# Fitting a minibinder to an Arc-like DNA binding domain-containing protein

The chemical problem at this site was a mixed surface. The target, an Arc-like DNA binding domain-containing protein from Pseudomonadota, presented helices on which leucines and other hydrophobic side chains lay among amides and charged groups. Covering hydrophobic surface is generally favorable, but burying a polar group costs energy unless a partner replaces the water it loses.

Target sequence: MNPIKRRKPEEERREPFKIRLPKRLCEEIRKKAQAANNMKQSHYVEYVLTNAAHPDPSRMLAIDALKKINHDQARLGNLLNSAMTDPDIKSRLNDLEQLFGEIRDTQQTLKAKVLAL

Starting binder, a helical minibinder of 94 residues: MKISKKRLEEMVDQEELLELIFKAAGGDKELKKLMKEIRKAKKKVMKVHKKEKGEFSPELKKALADFFNLAAEFHGRAAEVLEEMEAEEEAAAQ

Predicted starting complex, target first:
Amino acid sequence: MNPIKRRKPEEERREPFKIRLPKRLCEEIRKKAQAANNMKQSHYVEYVLTNAAHPDPSRMLAIDALKKINHDQARLGNLLNSAMTDPDIKSRLNDLEQLFGEIRDTQQTLKAKVLAL
Amino acid sequence: MKISKKRLEEMVDQEELLELIFKAAGGDKELKKLMKEIRKAKKKVMKVHKKEKGEFSPELKKALADFFNLAAEFHGRAAEVLEEMEAEEEAAAQ
Repeated sequence: MNPIKRRKPEEERREPFKIRLPKRLCEEIRKKAQAANNMKQSHYVEYVLTNAAHPDPSRMLAIDALKKINHDQARLGNLLNSAMTDPDIKSRLNDLEQLFGEIRDTQQTLKAKVLAL
Repeated sequence: MKISKKRLEEMVDQEELLELIFKAAGGDKELKKLMKEIRKAKKKVMKVHKKEKGEFSPELKKALADFFNLAAEFHGRAAEVLEEMEAEEEAAAQ
């Protein structure tokens, strides 16, 4: 059995991450980390990200749901059009019900994201 | 073959969601036009269903297809409007 290892678990290993920020913000990070008992800047940023509110991606998630519903509703219309002359509607009814169920599920997700905007 | 009124109403019941999307999209004029067309298409679906005595007839299939194609147009336009709003906000934040 290994004793407590020096290397952190893979999910907790620190990786390099480079970003560009306005000079004013870089100085603010430096000053605040220093005021926090000379905390390393990377640890200060980690603390802030861990404890701060994050941007809500709800608009982008709503856009993705809208595109899926657009595609699925057009497909449903196409299935109905192709079924107008097809006497074997029963073989297509299961496809229609499944597609409608997927549309309903996506609409509920969309409603939640739109309400969060 | 027949389809119940209740089931058909569930399939075309989107008005609350469309209103929420319309408001989130800033009251886009094309979306408002599409909402009017969708409402008309919904009424046509229900009218045809009653006329056909509940049969899932070719006429009902067409009315329902027209409804879903209009609803698809609405959702596609809404995605475009929200994409434009997101791009404008990102540009303004630069």

All the structures and binding effects described here were computed, and none was measured.

## Step 1: N69M

Predicted binding went up with N69M. In helix 4 of the binder, Asn69 had only grazed the target's Gln73, Ala74, Gly77 and Asn81, whereas methionine settled against Ala74 and Gly77. Such small residues leave a shallow hollow on a helix, and a flexible nonpolar side chain probably covered it better than a short amide did. This became the best design so far.

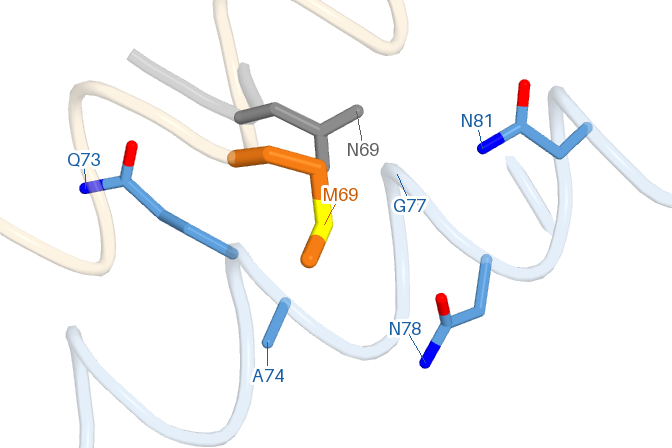
N69M, with the old side chain in gray, the new one in orange, and the target's Gln73, Ala74, Gly77, Asn78 and Asn81 in blue. Each close-up shows one of several predicted models, with close polar atoms joined by dashes; the text follows the consensus of the predictions, so the two can differ.

## Step 2: Q14M, A71S and A72V

After Q14M, A71S and A72V, the binder was predicted to hold the target far more loosely than the best design so far did. In helix 2, binder position 14 lost its hydrogen bond to the target's Gln73, although the new Ser71 in helix 4 supplied one. Binder Val72 kept a backbone hydrogen bond to target Asn70 but stopped packing against it.

Valine's branching may have crowded a close approach between helices, since binder Ala65 also came away from target Gly77. The replacements were not tested separately, and all were dropped.

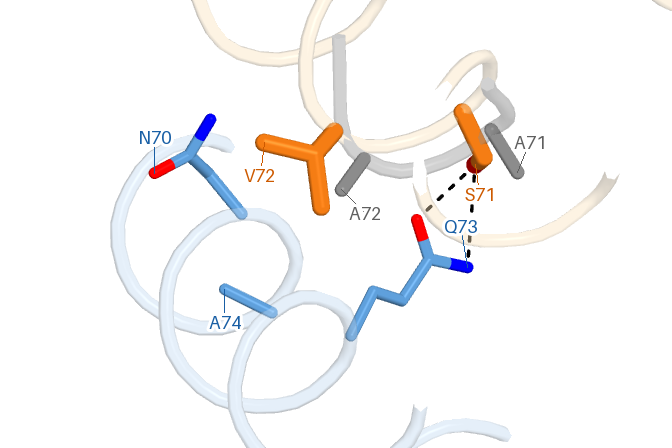
A72V and A71S beside the target's Asn70, Gln73 and Ala74.

## Step 3: R7E

The model indicated that R7E weakened the interface. Arg7, in binder helix 1, had formed a salt bridge with the target's Glu97 and rested on its Phe100, while glutamate found no lasting contact. Reversing the charge removed a possible repulsion from target Arg104, but that apparently did not repay the lost pairing and packing. The binder kept Arg7.

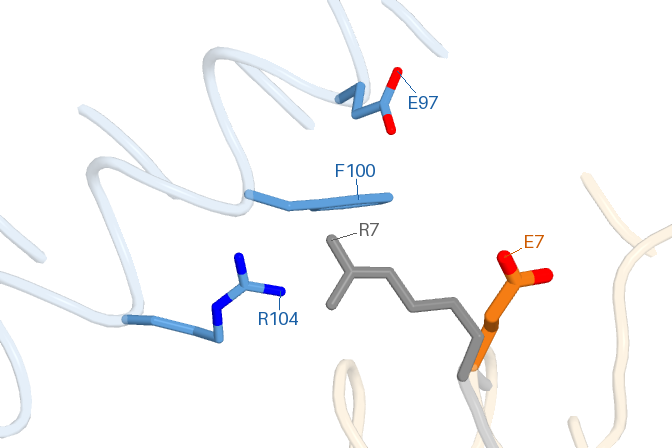
R7E with the target's Glu97, Phe100 and Arg104.

## Step 4: M1V, K61S and A79S

The form carrying M1V, K61S and A79S was predicted to perform on a par with the best design so far. At the binder's N terminus, Val1 touched target Ile89 as well as Leu93. In helix 4, Ser61 traded lysine's packing on target Met84 for a hydrogen bond to the backbone of target Leu80, and Ser79 reached target Lys67 while staying on Leu66. These changes may have been individually minor or may have cancelled out. None was carried forward.

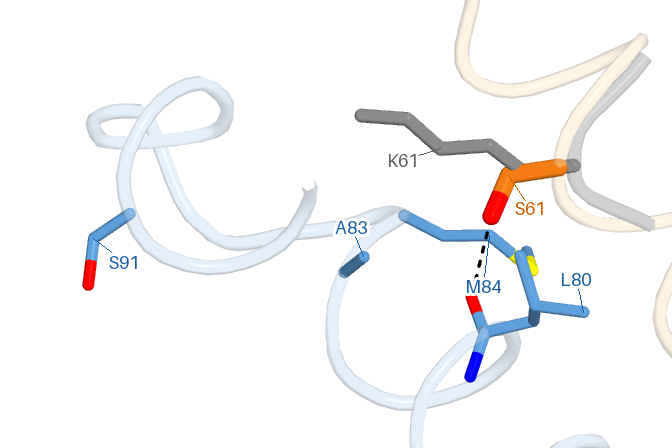
K61S near the target's Leu80, Ala83, Met84 and Ser91.

## Step 5: H75Y

With H75Y in place, the modelled binder engaged the target less well than the best design so far. His75, midway along binder helix 4, had lain against the target's Leu66, Ile69 and Asn70. Tyrosine kept those neighbors and added Gln73 and Leu110, but binder Phe56 and Ala65 both lost touch with target Leu80. The longer side chain may have gained its local contacts by unseating another part of the interface. Histidine stayed.

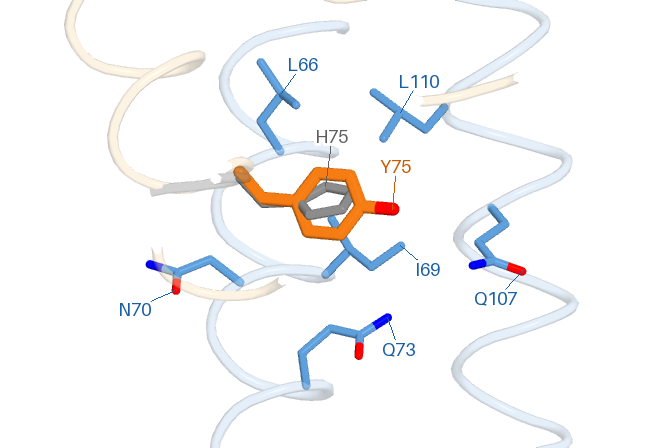
H75Y among the target's Leu66, Ile69, Asn70, Gln73 and Leu110.

## Step 6: F68W, M69N and M85Y

Computed binding went down with F68W, M69N and M85Y, all in binder helix 4. Trp68 retained phenylalanine's contacts with target Leu76 and Leu80 but exchanged Gln73 for Leu96. Binder Tyr85 leaned on target Arg59, which methionine had hardly reached, while binder Leu82 left target Leu66.

M69N undid the packing gained in step 1, so it plausibly explained some of the decline. The separate effects of the aromatic replacements remained unknown, and the set was discarded.

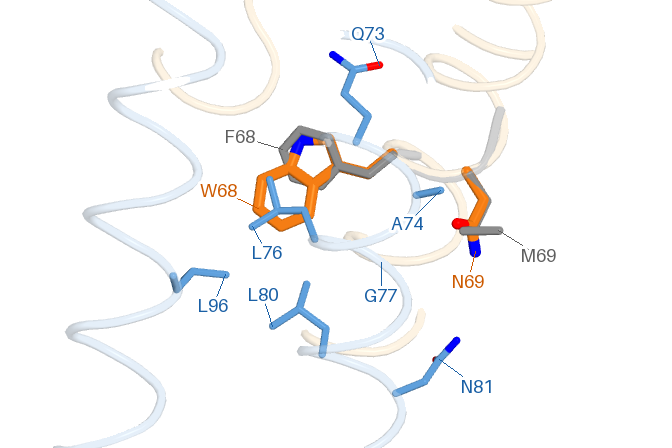
F68W and M69N with the target's Gln73, Ala74, Leu76, Gly77, Leu80 and Leu96.

## Step 7: E10Q, F56I and L82V

After E10Q, F56I and L82V, the predicted grip was much looser than that of the best design so far. Gln10 in binder helix 1 lost glutamate's salt bridge to target Arg104. In the loop before helix 4, Ile56 made no stable contact where phenylalanine had touched target Leu80. Further along, the shorter Val82 kept the target's Arg59 and Ile63 but no longer reached Leu66.

Binder Leu64 and Ala65 also came off target Leu80. Losses spread this widely probably added up, and nothing was kept.

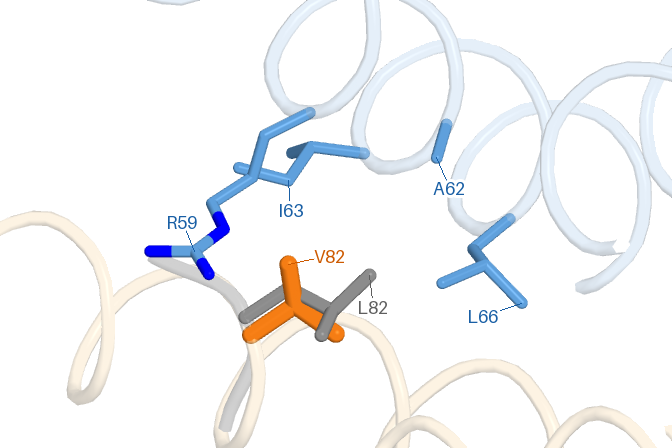
L82V facing the target's Arg59, Ala62, Ile63 and Leu66.

## Step 8: F56L and A79L

According to the model, F56L and A79L greatly weakened the interface. Binder Phe56 had rested on target Leu80, and binder Ala79 on target Leu66. The new complex could not be placed reliably, so there were no new contacts to explain the result. Leucine may have been too bulky for the space at position 79, but the loop replacement could also have contributed. Both were dropped.

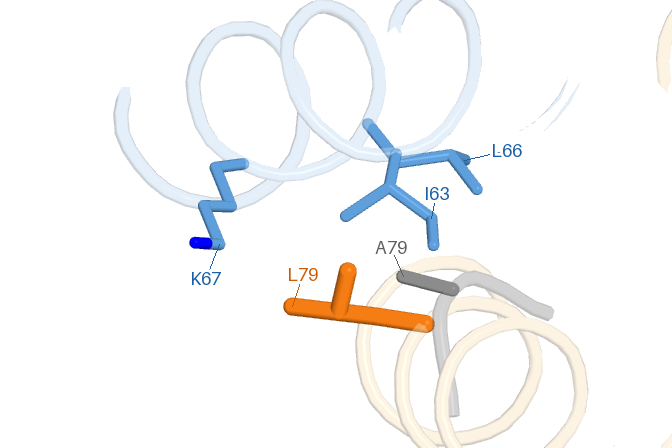
A79L with the target's Ile63, Leu66 and Lys67.

## Step 9: I21V and M69F

Against the target, the I21V and M69F form was predicted to outperform the best design so far. Val21, in binder helix 2, preserved isoleucine's contacts with target Leu66 and Leu110. Binder Phe69 covered the target's Ala74 and Gly77, as methionine had, and extended to Asn78.

A flat ring is well suited to lying over the backbone exposed at a glycine. That offered a plausible explanation, although M69F was never tested without I21V. Both were carried forward.

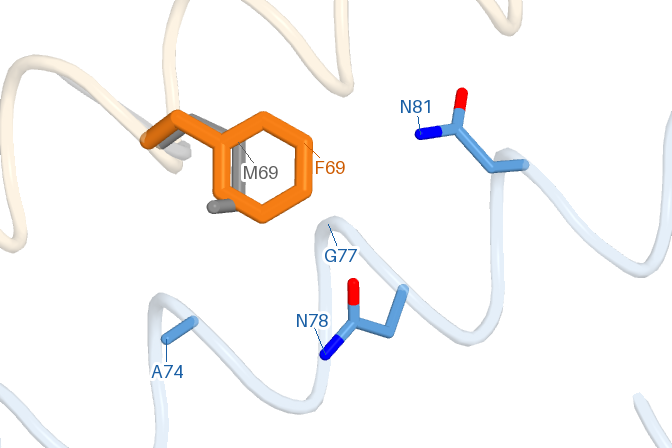
M69F beside the target's Ala74, Gly77, Asn78 and Asn81.

## Step 10: E73D

With E73D in place, predicted engagement was about as good as in the best design so far. Binder position 73, in helix 4, only brushed target Asn70 with either acid. Elsewhere, binder Gln14 gained a hydrogen bond to target Gln107, while binder Val21 and Ala79 lost contact with target Leu66 and Lys67, respectively. Shortening a peripheral side chain without changing its charge seemed to matter little, and Glu73 stayed.

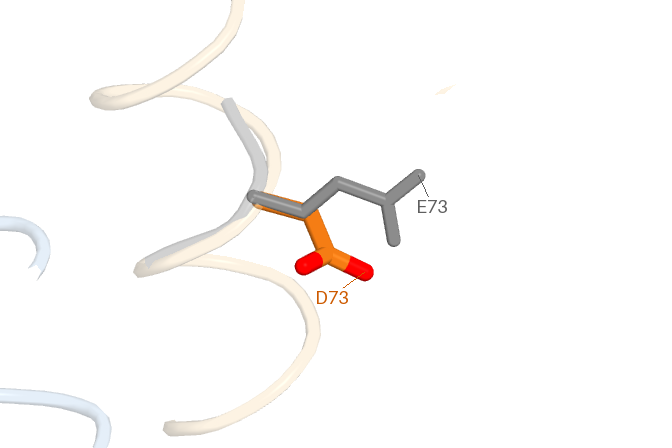
E73D on the binder, with no target residue near enough to be drawn.

## Step 11: H75L

Predicted binding fell sharply with H75L. Leucine lay against the same target residues as histidine, Leu66, Ile69 and Asn70, but could not make the hydrogen bond to target Gln73 that His75 showed in the best design so far. Binder Val21 also lost target Leu110.

That hydrogen bond had not appeared in every model containing histidine, so it may not have been the whole story. Together with the tyrosine result, this suggested that the site suited both the compact shape and the polarity of histidine, which was retained.

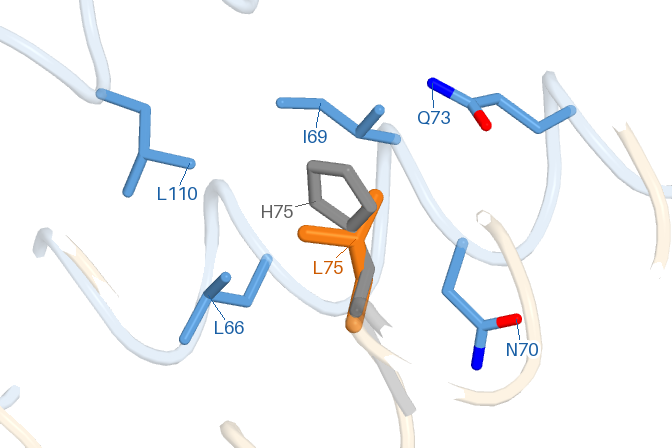
H75L among the target's Leu66, Ile69, Asn70, Gln73 and Leu110.

## Step 12: V21R and L82K

After V21R and L82K, the binder was expected to hold on far more weakly than the best design so far. Binder Val21 had touched target Leu66 and Leu110, and binder Leu82 had touched target Ile63 and Leu66. No trustworthy bound arrangement emerged for the variant. Both replacements put long, charged side chains at a hydrophobic patch, where the cost of shedding their water was a likely obstacle. Neither was kept.

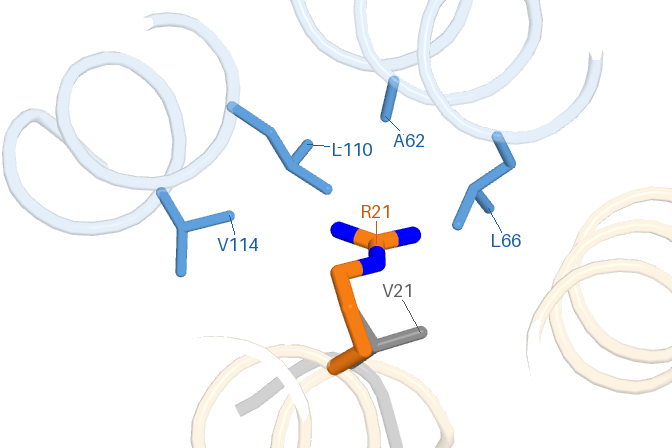
V21R with the target's Ala62, Leu66, Leu110 and Val114.

## Step 13: A71I and A72R

The model gave A71I and A72R a much weaker interface. Binder Ala71 had scarcely met target Gln73, but Ala72 had nestled against the target's Asn70, Gln73 and Ala74, close enough for a backbone hydrogen bond to Asn70. The variant's docking was too uncertain to yield contacts. Arginine may simply have lacked room, though isoleucine could have shared the blame. Both alanines remained.

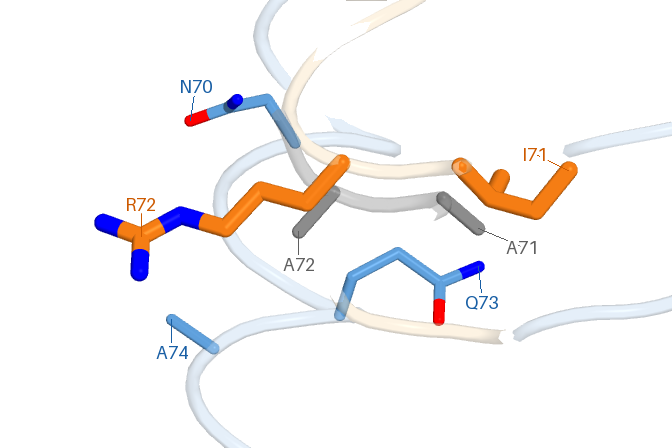
A72R and A71I beside the target's Asn70, Gln73 and Ala74.

## Step 14: Q14E, F56M and K61M

The form with Q14E, F56M and K61M performed better in the predictions than the best design so far. Binder Glu14 kept glutamine's hydrogen bond to target Gln73, added one to Gln107 and formed a salt bridge with Arg104. Binder Met61 gave up lysine's hydrogen bond to the backbone of target Ala83, but its packing spread from Ala83 and Met84 to include Leu80 and Ile89. Binder Met56 stayed on target Leu93 and released Leu80, and binder Phe68 newly reached target Phe100.

Better charge pairing and wider hydrophobic coverage could both have helped, with Met61 perhaps taking over the surface that position 56 vacated. No single replacement could be credited, and all three were carried forward.

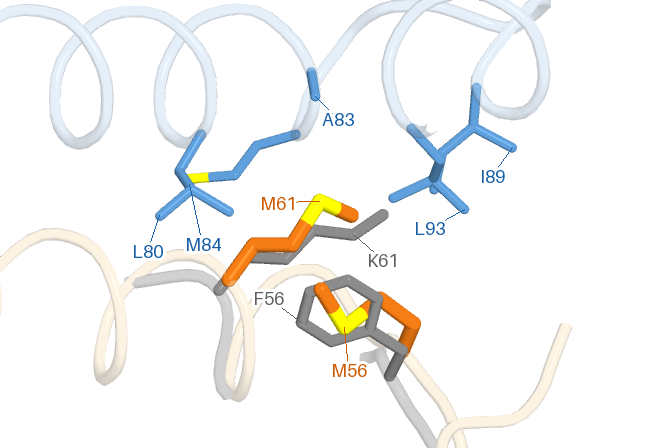
K61M and F56M with the target's Leu80, Ala83, Met84, Ile89 and Leu93.

## Step 15: A72F, E86S and Q94R

With A72F, E86S and Q94R in place, computed engagement was poorer than in the best design so far. Binder Phe72 kept alanine's backbone hydrogen bonds, but both it and Phe68 stopped packing against target Gln73. Late in helix 4, Ser86 made only a hydrogen bond to target Arg59, where glutamate had formed a salt bridge. The binder's terminal residue 94 had no persistent contact before or after. Crowding at 72 and the lost charge pair were both plausible causes, and the set was dropped.

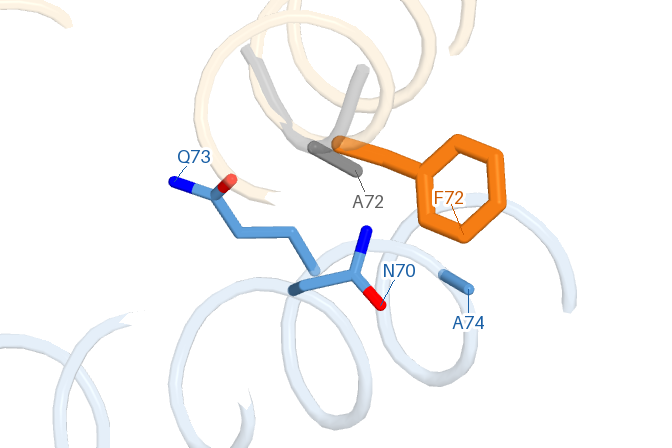
A72F facing the target's Asn70, Gln73 and Ala74.

## Step 16: E73V

Predicted binding stayed about level with E73V. Like glutamate, valine at binder position 73 only skimmed target Asn70. Even removing the charge made little difference, which agreed with step 10 in suggesting that this side chain did little at the interface. The replacement was not adopted.

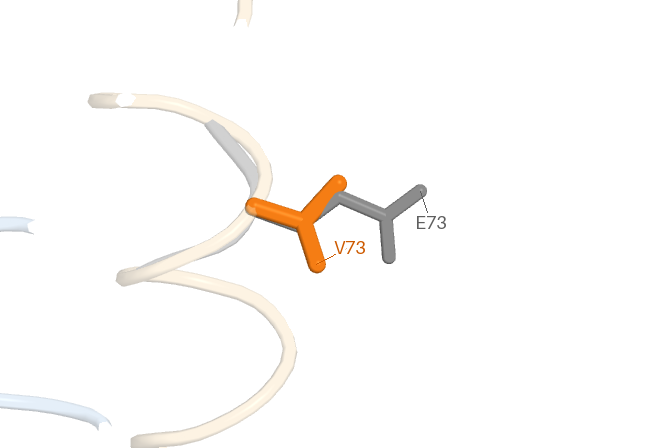
E73V on the binder, with no target residue within drawing distance.

## Step 17: A72P

After A72P, the modelled hold was far looser than that of the best design so far. Binder Pro72 still touched the target's Asn70, Gln73 and Ala74, but lost the backbone hydrogen bond to Gln73. Nearby, binder Ala65 left target Gly77, Phe68 left target Phe100, and Phe69 exchanged target Ala74 for Asn81. Proline lacks a backbone NH and tends to bend helices, so it probably disturbed this whole stretch of helix 4. Alanine stayed.

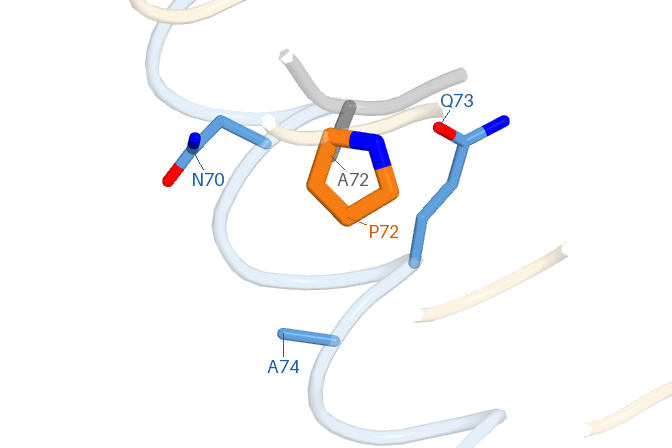
A72P beside the target's Asn70, Gln73 and Ala74.

## The final design

The overall best design came from step 14 and was predicted to bind far better than the start. Its net replacements were Q14E, I21V, F56M, K61M and N69F.

Final sequence: MKISKKRLEEMVDEEELLELVFKAAGGDKELKKLMKEIRKAKKKVMKVHKKEKGEMSPELMKALADFFFLAAEFHGRAAEVLEEMEAEEEAAAQ

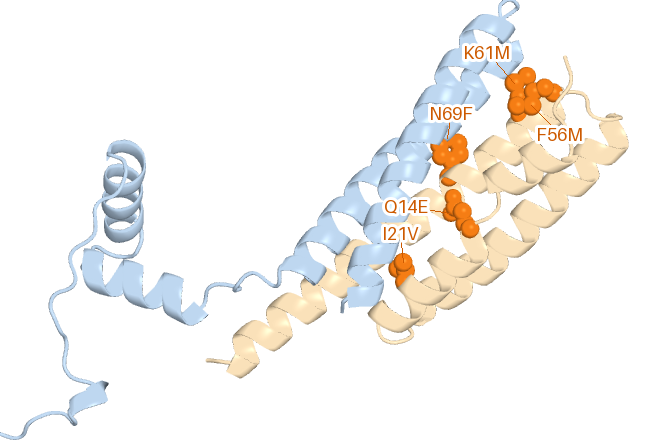
The whole final complex, with the target in pale blue, the binder in pale orange and the side chains that differ from the start as orange spheres.

## What this target wanted from a binder

The predictions favored a long hydrophobic face on binder helix 4. Met61, Leu64, Ala65 and Phe68 gathered around target Leu80, while Ala78, Ala79 and Leu82 covered target Leu66. Between them, binder position 69 did best with a sizeable nonpolar side chain over the target's Ala74 and Gly77. Alanine was favored at the close approach of binder position 72, and histidine beat both tyrosine and leucine at 75. Helix 2 added Leu17, Leu20 and Val21 against the target's Leu110 to Leu115 stretch.

Around that core, the favored design matched charges. Binder Arg7 paired with target Glu97, and the binder's acids met the target's bases: Glu14 with Arg104, Glu16 with Lys111, Glu83 with Lys67, and Glu86 and Glu89 with Arg59. Several of these contacts were seen in the models but never probed by a replacement. Binder position 73 tolerated both alternatives tried.

The predictions argued most directly against reversing the binder's charge at 7, putting proline at 72, or swapping His75 for tyrosine or leucine. With less certainty, because those replacements came in groups, they also disfavored bulk at 72 or 79, positive charges at 21 and 82, a shorter side chain at 82, and removal of the acids at 10 and 86.